User: The target is the toxin-antitoxin system YwqK family antitoxin from Flavobacterium sp. ZT3R18.

Target sequence: MEHQIFSLLCFELMQDSRNSSVGGNSKKITMKNISTTKVEHDKGSFSIRQEKKTKLHGWWIVFNNDNSKQWERFYINGKQNGPEKEWHTNGKLKSEYSFVDGELNGSWKTWFENGQLKNETWFTNGEQDLFSRWYDQSGNLIAESIIFNGIKHGTEIAQIIVNDVTYSTTRAIVKYDNGKWKGYEPISEEEK

Starting minibinder: MDEYDEKEAKLDQAVKDFNAEQDKEYGGERNGKPTLADIVFYRFIRPAKELLKAQRKEAEKKQ

Computed backbone of the complex, before any changes:
Amino acid sequence: MEHQIFSLLCFELMQDSRNSSVGGNSKKITMKNISTTKVEHDKGSFSIRQEKKTKLHGWWIVFNNDNSKQWERFYINGKQNGPEKEWHTNGKLKSEYSFVDGELNGSWKTWFENGQLKNETWFTNGEQDLFSRWYDQSGNLIAESIIFNGIKHGTEIAQIIVNDVTYSTTRAIVKYDNGKWKGYEPISEEEK
Amino acid sequence: MDEYDEKEAKLDQAVKDFNAEQDKEYGGERNGKPTLADIVFYRFIRPAKELLKAQRKEAEKKQ
């Protein structure tokens, strides 16, 4: 429902002969205290963004000069929430992020120009967590890292494999001090 | 060249191959998001090299 209303606003703003905003290089529609503004950029590219009381609230989309999307982001009261997408110039999806309350939360995916998944990396509350998987252009898994953050004594490294070479088969706890890596200690199933 | 040197050389080569692929797709700067190079470094390169160093040290103690 909300995206249907936004799509109608985008269509209206993109009509040169029917704009209801004041003239100039930007055009604006305000509805229920949310303004939707089209701003022209260099070389025919343009953006449409939504604001409430001078904060991003709703969509922020940048379009290429052929009206295809370059990227899109969603905001609630100035903080990113929901998906962010970027596209390759050939129109295929390039990347997708997941945000909750301004922080990466969920998967971050990127794709090659041929449409093949390039990487998927998980985030929990802005921190890398769980898995990171990388693929070649043929779809073969070439690297995998499994790391658990937020455990009692630091970060646990469960697995690191790159190009079929295993760098860890023993779980180890990584210790940090002020964001600096301080080393690791192997762990057993029972803490030692 | 021992087993640990071979693994490190393979890791270094994988990093070179990755970096060569990234030059055209992603610039270095972005606001509030990790770069692909940051992900690769912190998820794979640093921890793998530190684990290799520690594993070599353990193996040398057993001799």
């Amino acid at each position: 429902m909300e995206h249907q209303i936004f799509s109608l606003l985008c269509f209206e703003l993109m009509q040169d002969s029917r704009n209801s905003s004041v003239g100039g290089n930007s055009k604006k529609i305000t509805m229920k205290n949310i303004s939707t503004t089209k701003v022209e950029h260099d070389k025919g590219s343009f953006s449409i963004r939504q604001e409430k009381k001078t904060k991003l609230h709703g969509w922020w989309i940048v379009f290429n000069n052929d009206n295809s999307k370059q990227w899109e982001r969603f905001y609630i009261n100035g903080k990113q929430n929901g998906p962010e997408k970027e596209w390759h110039t050939n129109g295929k999806l390039k990347s997708e992020y997941s945000f909750v309350d301004g922080e990466l939360n969920g998967s971050w995916k990127t794709w090659f120009e041929n449409g093949q998944l390039k990487n998927e990396t998980w985030f929990t509350n802005g921190e890398q967590d769980l898995f990171s998987r990388w693929y070649d252009q043929s779809g073969n898994l070439i690297a995998e890292s499994i790391i658990f953050n937020g455990i009692k004594h630091g970060t646990e490294i469960a697995q690191i494999i790159v190009n079929d070479v295993t760098y860890s088969t023993t779980r180890a706890i990584v210790k940090y001090d002020n964001g600096k890596w301080k080393g690791y200690e192997p762990i057993s199933e029972e803490e030692k | 060249m021992d087993e640990y040197d071979e693994k490190e050389a393979k890791l270094d080569q994988a990093v070179k191959d990755f970096n060569a692929e990234q030059d055209k797709e992603y610039g270095g700067e972005r606001n509030g998001k990790p770069t692909l190079a940051d992900i690769v470094f912190y998820r794979f390169i640093r921890p793998a090299k530190e684990l290799l160093k520690a594993q070599r040290k353990e193996a040398e103690k057993k001799q």

Advisor: All structures and binding effects here are computational predictions, not experimental measurements.

User: What does Q55D do to the binder?

Advisor: Gln55, in the second helix, hydrogen-bonds to the backbone of target Tyr167. The substitution brings a large predicted loss, and the binder cannot be placed reliably. Aspartate is shorter and cannot donate a hydrogen bond, which may break that link.

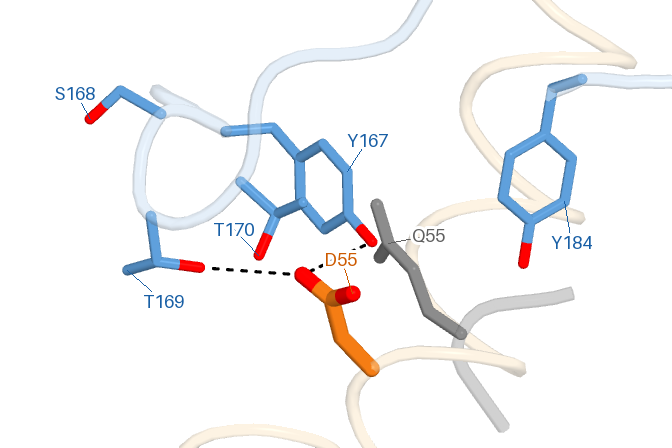
Q55D near target Tyr167 and Ser168, with the old side chain gray, the new one orange and target residues blue. Here and below, any dashes link polar atoms that lie close in one sampled model; only those that persist from model to model count as bonds in the text.

User: What about P34Y with L52R?

Advisor: Pro34, in the binder's loop, rests against target Leu104, Trp108 and Phe123, while Leu52 touches target Tyr167. This design is expected to be a much weaker binder, and its position is uncertain. Losing proline's rigidity or leucine's nonpolar contact could be responsible.

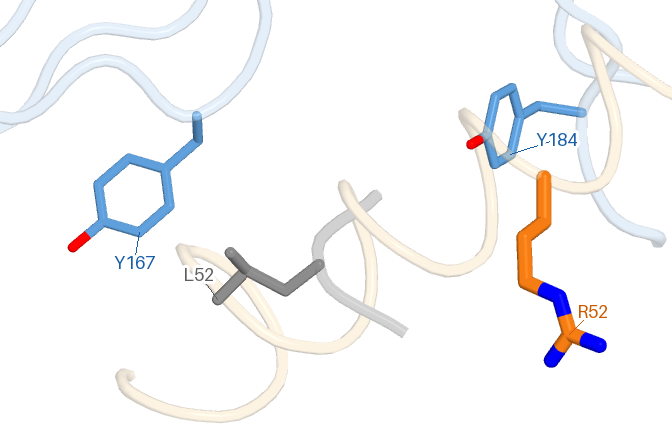
L52R near target Tyr167 and Tyr184, with the variant laid onto the earlier pose.

User: And L36Q?

Advisor: Leu36, early in the second helix, lies against target Trp108 and Trp134. The predicted effect is negative, again without a dependable placement. A polar amide probably suits these rings less well than leucine.

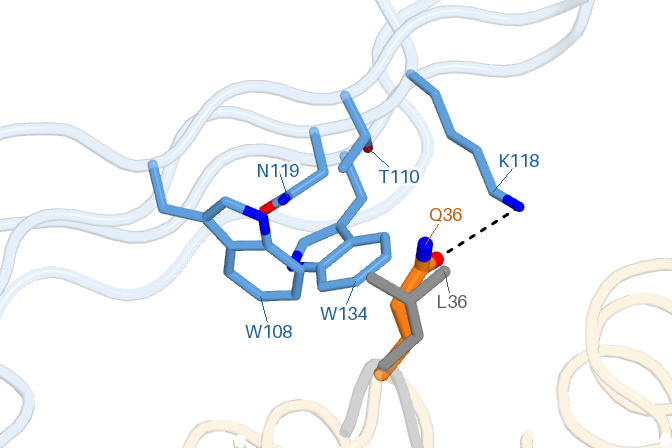
L36Q beside target Trp108 and Trp134.

User: How do K33R and I39D fare together?

Advisor: Lys33, in the loop, forms a salt bridge with target Glu84 and touches Tyr97 and Phe99. Ile39 meets target Trp108, Thr121, Gln128 and Trp134. The pair is computed to be favorable and gives the new working design. Arg33 keeps lysine's contacts and adds a hydrogen bond to target Gln80, while Asp39 hydrogen-bonds to Thr121, Ser132 and Trp134. Either set of new polar contacts could explain the result.

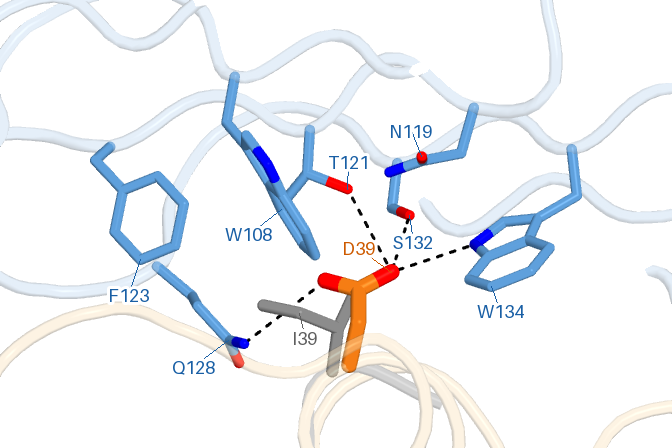
I39D among target Thr121, Ser132 and Trp134.

User: What happens with P47R and L51F?

Advisor: In the second helix, Pro47 touches target Ile147 and Ile160, and Leu51 touches Ile157, Ser168 and Tyr184. The modelled interaction gets stronger, so both are carried forward. The binder shifts, with Arg47 lying along target Ile147 and Ile157, and Phe51 adding contacts with Ile160, Ala172 and Trp181. The ring may fill this hydrophobic patch better, though removing a mid-helix proline could also help.

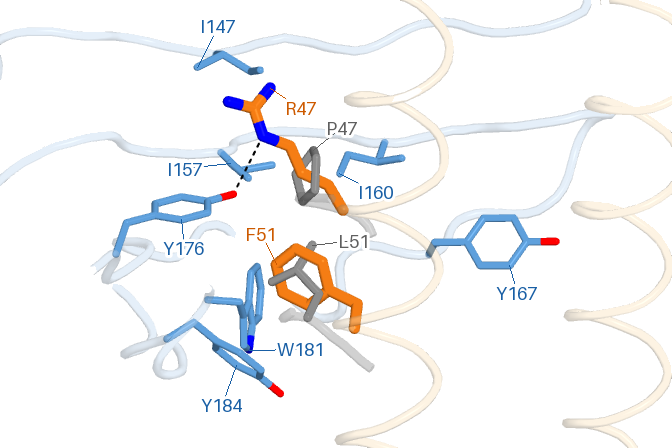
P47R and L51F near target Ile147, Ile157, Trp181 and Tyr184.

User: What about E21D with F44W?

Advisor: Glu21, in the first helix, touches target Phe112 and hydrogen-bonds to Gln137. Phe44 lies across target Ser132, Trp134 and Ala143 through Ser145, reaching Ile160 and Val162. Predicted binding is about the same, so neither is kept. Asp21 preserves glutamate's contacts. Trp44 leaves target Trp134 and Ala143 for Ile147, Ile157 and a hydrogen bond to Gln128, perhaps an even trade.

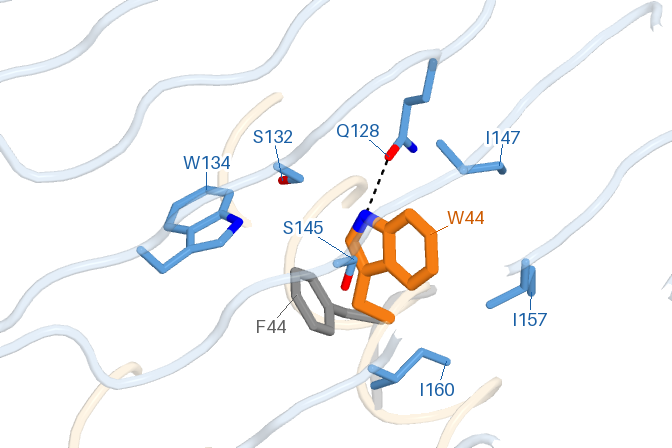
F44W near target Gln128, Ile147 and Ile157.

User: What does A37E do?

Advisor: Ala37 sits against target Trp108 and Trp134. Glutamate gives a predicted gain and joins the working design. It still touches both rings, but also hydrogen-bonds to target Thr110 and forms a salt bridge with Lys118. Its length and negative charge seem to suit this mixed surface.

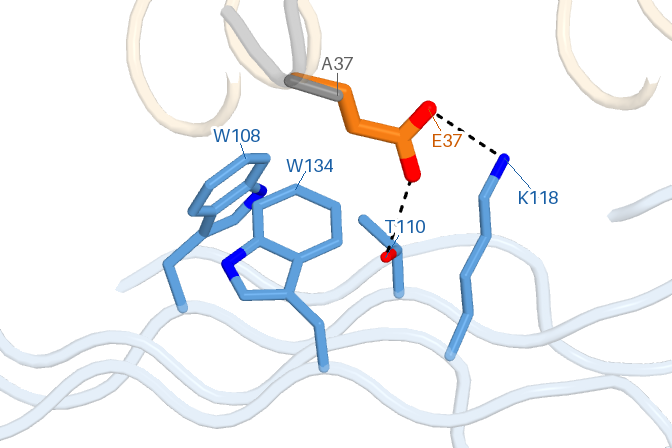
A37E with target Trp108, Thr110, Lys118 and Trp134.

User: And V40S?

Advisor: Val40, a helical turn further on, contacts the same target tryptophans. This design is expected to be a weaker binder. Serine still touches both, but probably buries less nonpolar surface. Binder Lys10 also loses a backbone hydrogen bond with target Asn163.

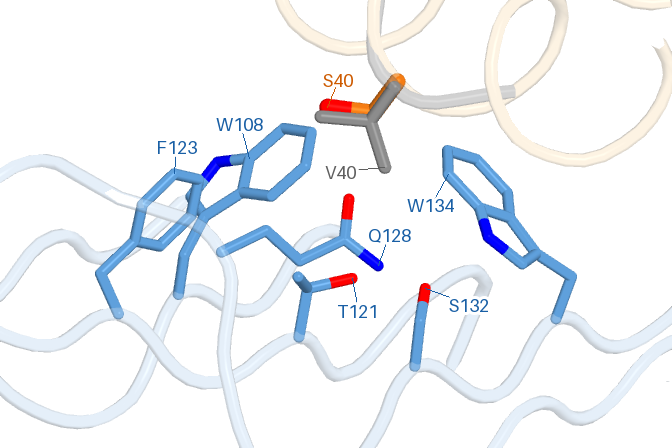
V40S beside target Trp108 and Trp134.

User: How does F18M compare?

Advisor: Phe18, in the first helix, leans on target Trp134. The substitution is computed to be unfavorable. Methionine keeps that contact, so the cause is unclear, although a rigid ring may fit better than a flexible chain.

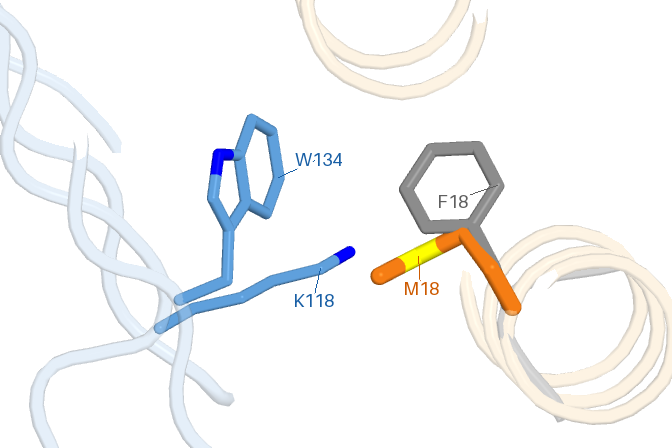
F18M near target Trp134 and Lys118.

User: What if E37L accompanies V40S?

Advisor: Glu37 bonds with target Thr110 and Lys118, and both binder residues touch Trp108 and Trp134. The predicted loss is large. The tryptophan contacts persist, but Leu37 cannot make glutamate's polar bonds. Since V40S alone costs less, losing those bonds probably adds to the damage.

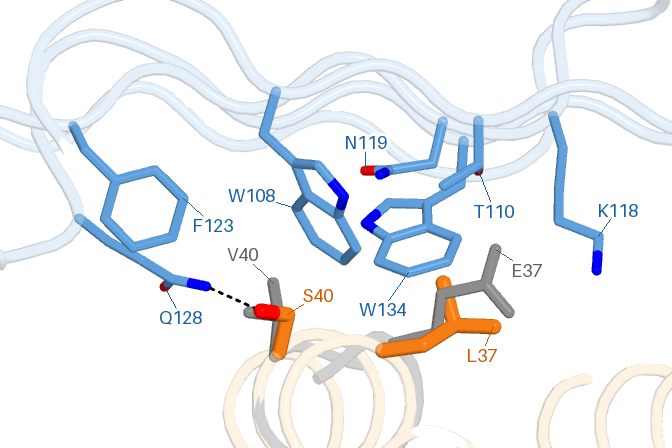
E37L and V40S near target Trp108, Thr110, Lys118 and Trp134.

User: What about F44L?

Advisor: Phe44 currently spans target Ser132, Trp134, Ala143 through Ser145, and Val162. The predicted effect is positive, and leucine enters the working design. It touches only the stretch from Ala143 to Ser145, so added contact does not explain the gain. A smaller side chain may let the helix settle more comfortably.

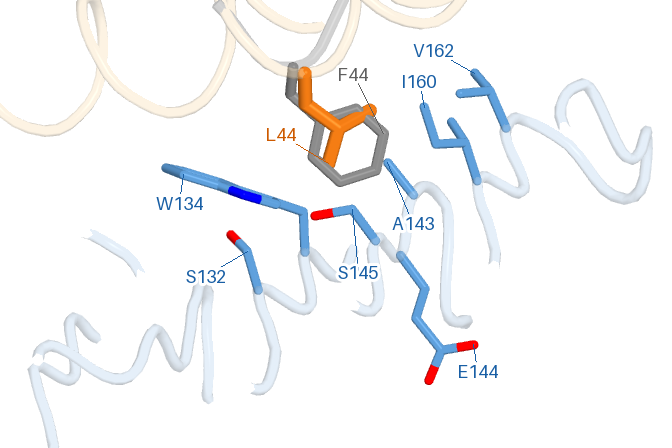
F44L near target Ala143, Glu144 and Ser145.

User: And A14H with A48F?

Advisor: Ala14, in the first helix, only grazes target Val162 and Asn163, while Ala48, in the second, rests against Tyr167. The modelled interaction gets much weaker. His14 reaches target Ile142 and the Ile161 backbone, and Phe48 meets Ile160 and Thr170. However, the binder shifts, and its Lys7 loses target Val165 and Tyr167. Either larger residue could be displacing that loop's contacts.

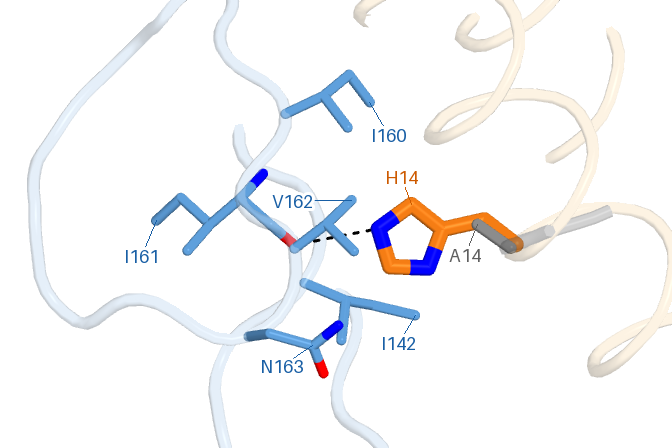
A14H near target Ile142, Ile161 and Val162.

User: What does A48K do alone?

Advisor: It replaces the methyl group that meets target Tyr167, and is computed to be strongly unfavorable. The binder adopts a different pose, in which Lys48 finds no lasting partner. Both substitutions tried here suggest there is little room beyond alanine.

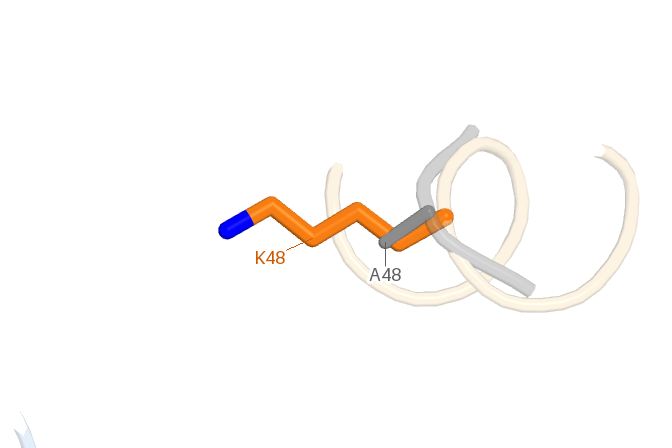
A48K with the old binder laid onto the new pose and no target residue close enough to draw.

User: How about E21I with R47W?

Advisor: Glu21 contacts target Phe112 and Gln137, while Arg47 touches Ile157 and hydrogen-bonds to Tyr176. The predicted effect is roughly neutral, and the working design stands. Ile21 loses the hydrogen bond to target Gln137. Trp47 keeps arginine's partners and adds Ser145, Ile147, Ile160 and Trp181. The changes may cancel, or each may matter little.

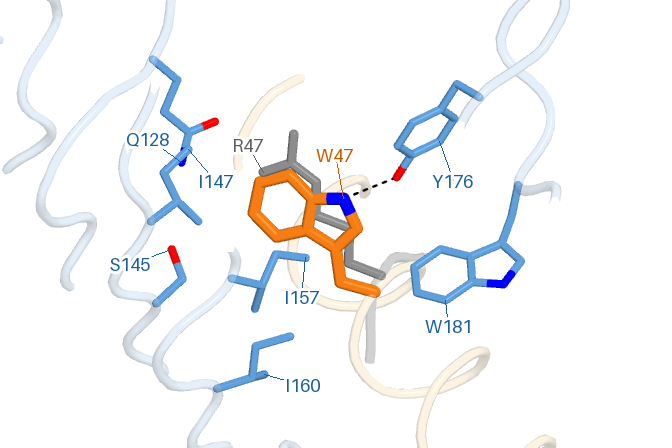
R47W among target Ile147, Ile160, Tyr176 and Trp181.

User: And Y26R with R46Y?

Advisor: Tyr26, late in the first helix, just brushes target Lys94, and Arg46 has no consistent partner. There is no clear predicted gain or loss, so neither is retained. Arg26 makes no stable contact, while Tyr46 touches target Trp181 and hydrogen-bonds to its backbone. Both positions may be too peripheral to matter much.

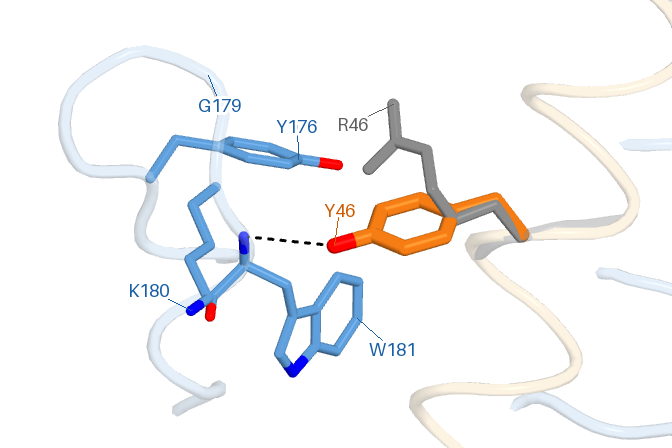
R46Y beside target Trp181.

User: What happens with E37Q and F41V?

Advisor: Glu37 bonds with target Thr110 and Lys118, and Phe41 touches Trp134. The design is expected to be a far weaker binder. Gln37 hydrogen-bonds to Lys118 but loses the salt bridge and Thr110. Val41 still meets Trp134, although binder Phe18 no longer does. The missing charge, the missing ring or both could be responsible.

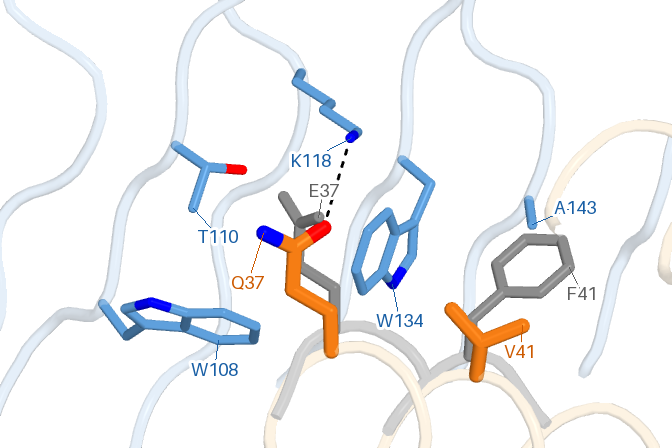
E37Q and F41V near target Thr110, Lys118 and Trp134.

User: And E37R?

Advisor: This reverses the charge of the residue paired with target Lys118 and Thr110. The predicted effect is strongly negative. Arg37 touches only target Trp108, and binder Glu25 loses its salt bridge with target Lys94. Repulsion from Lys118 is a likely cause.

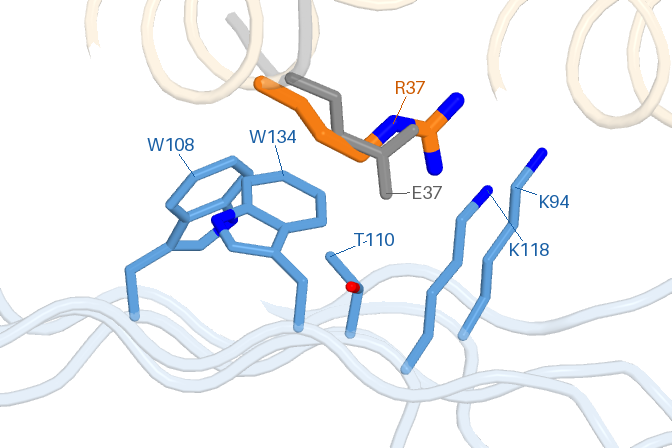
E37R near target Trp108, Thr110 and Lys118.

User: Which design comes out best, and what does this target want?

Advisor: The best carries K33R, A37E, I39D, F44L, P47R and L51F. It is expected to be a much stronger binder than the start, and its interface is modelled with confidence.

Final sequence: MDEYDEKEAKLDQAVKDFNAEQDKEYGGERNGRPTLEDDVFYRLIRRAKEFLKAQRKEAEKKQ

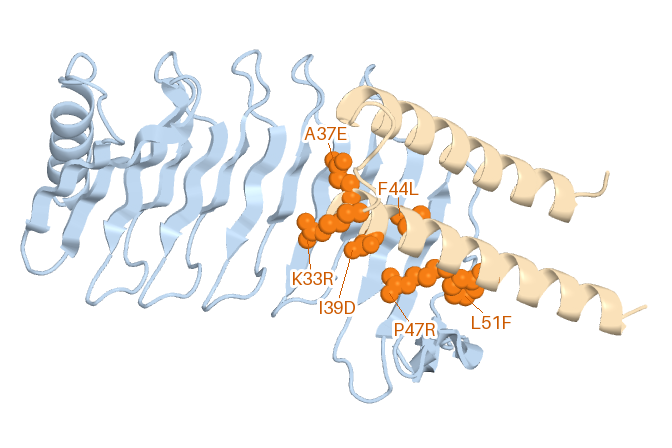
The final complex, with the target pale blue, the binder pale orange and changed side chains as orange spheres.

The predictions favor nonpolar binder residues against target Trp108 and Trp134, supplied by Phe18, Leu36, Val40 and Phe41. Beside them, position 37 does best with glutamate, which reaches target Thr110 and Lys118. Arg33 and Asp39 help as a pair, but neither holds a steady contact in the final model, so their roles are uncertain.

Further along the helix, the predictions favor leucine over phenylalanine at 44, and Arg47 together with Phe51, whose ring meets target Ile157, Ile160, Trp181 and Tyr184. Target Tyr167 is surrounded by binder Lys7, Leu11, Ala48 and Leu52, with Gln55 hydrogen-bonding to its backbone. Positions 21, 26 and 46 appear more tolerant, though they change only in pairs.

The changes to avoid, by these predictions, are polar residues at 36 or 40, methionine at 18, loss of the negative charge at 37, bulk at 48 and aspartate at 55.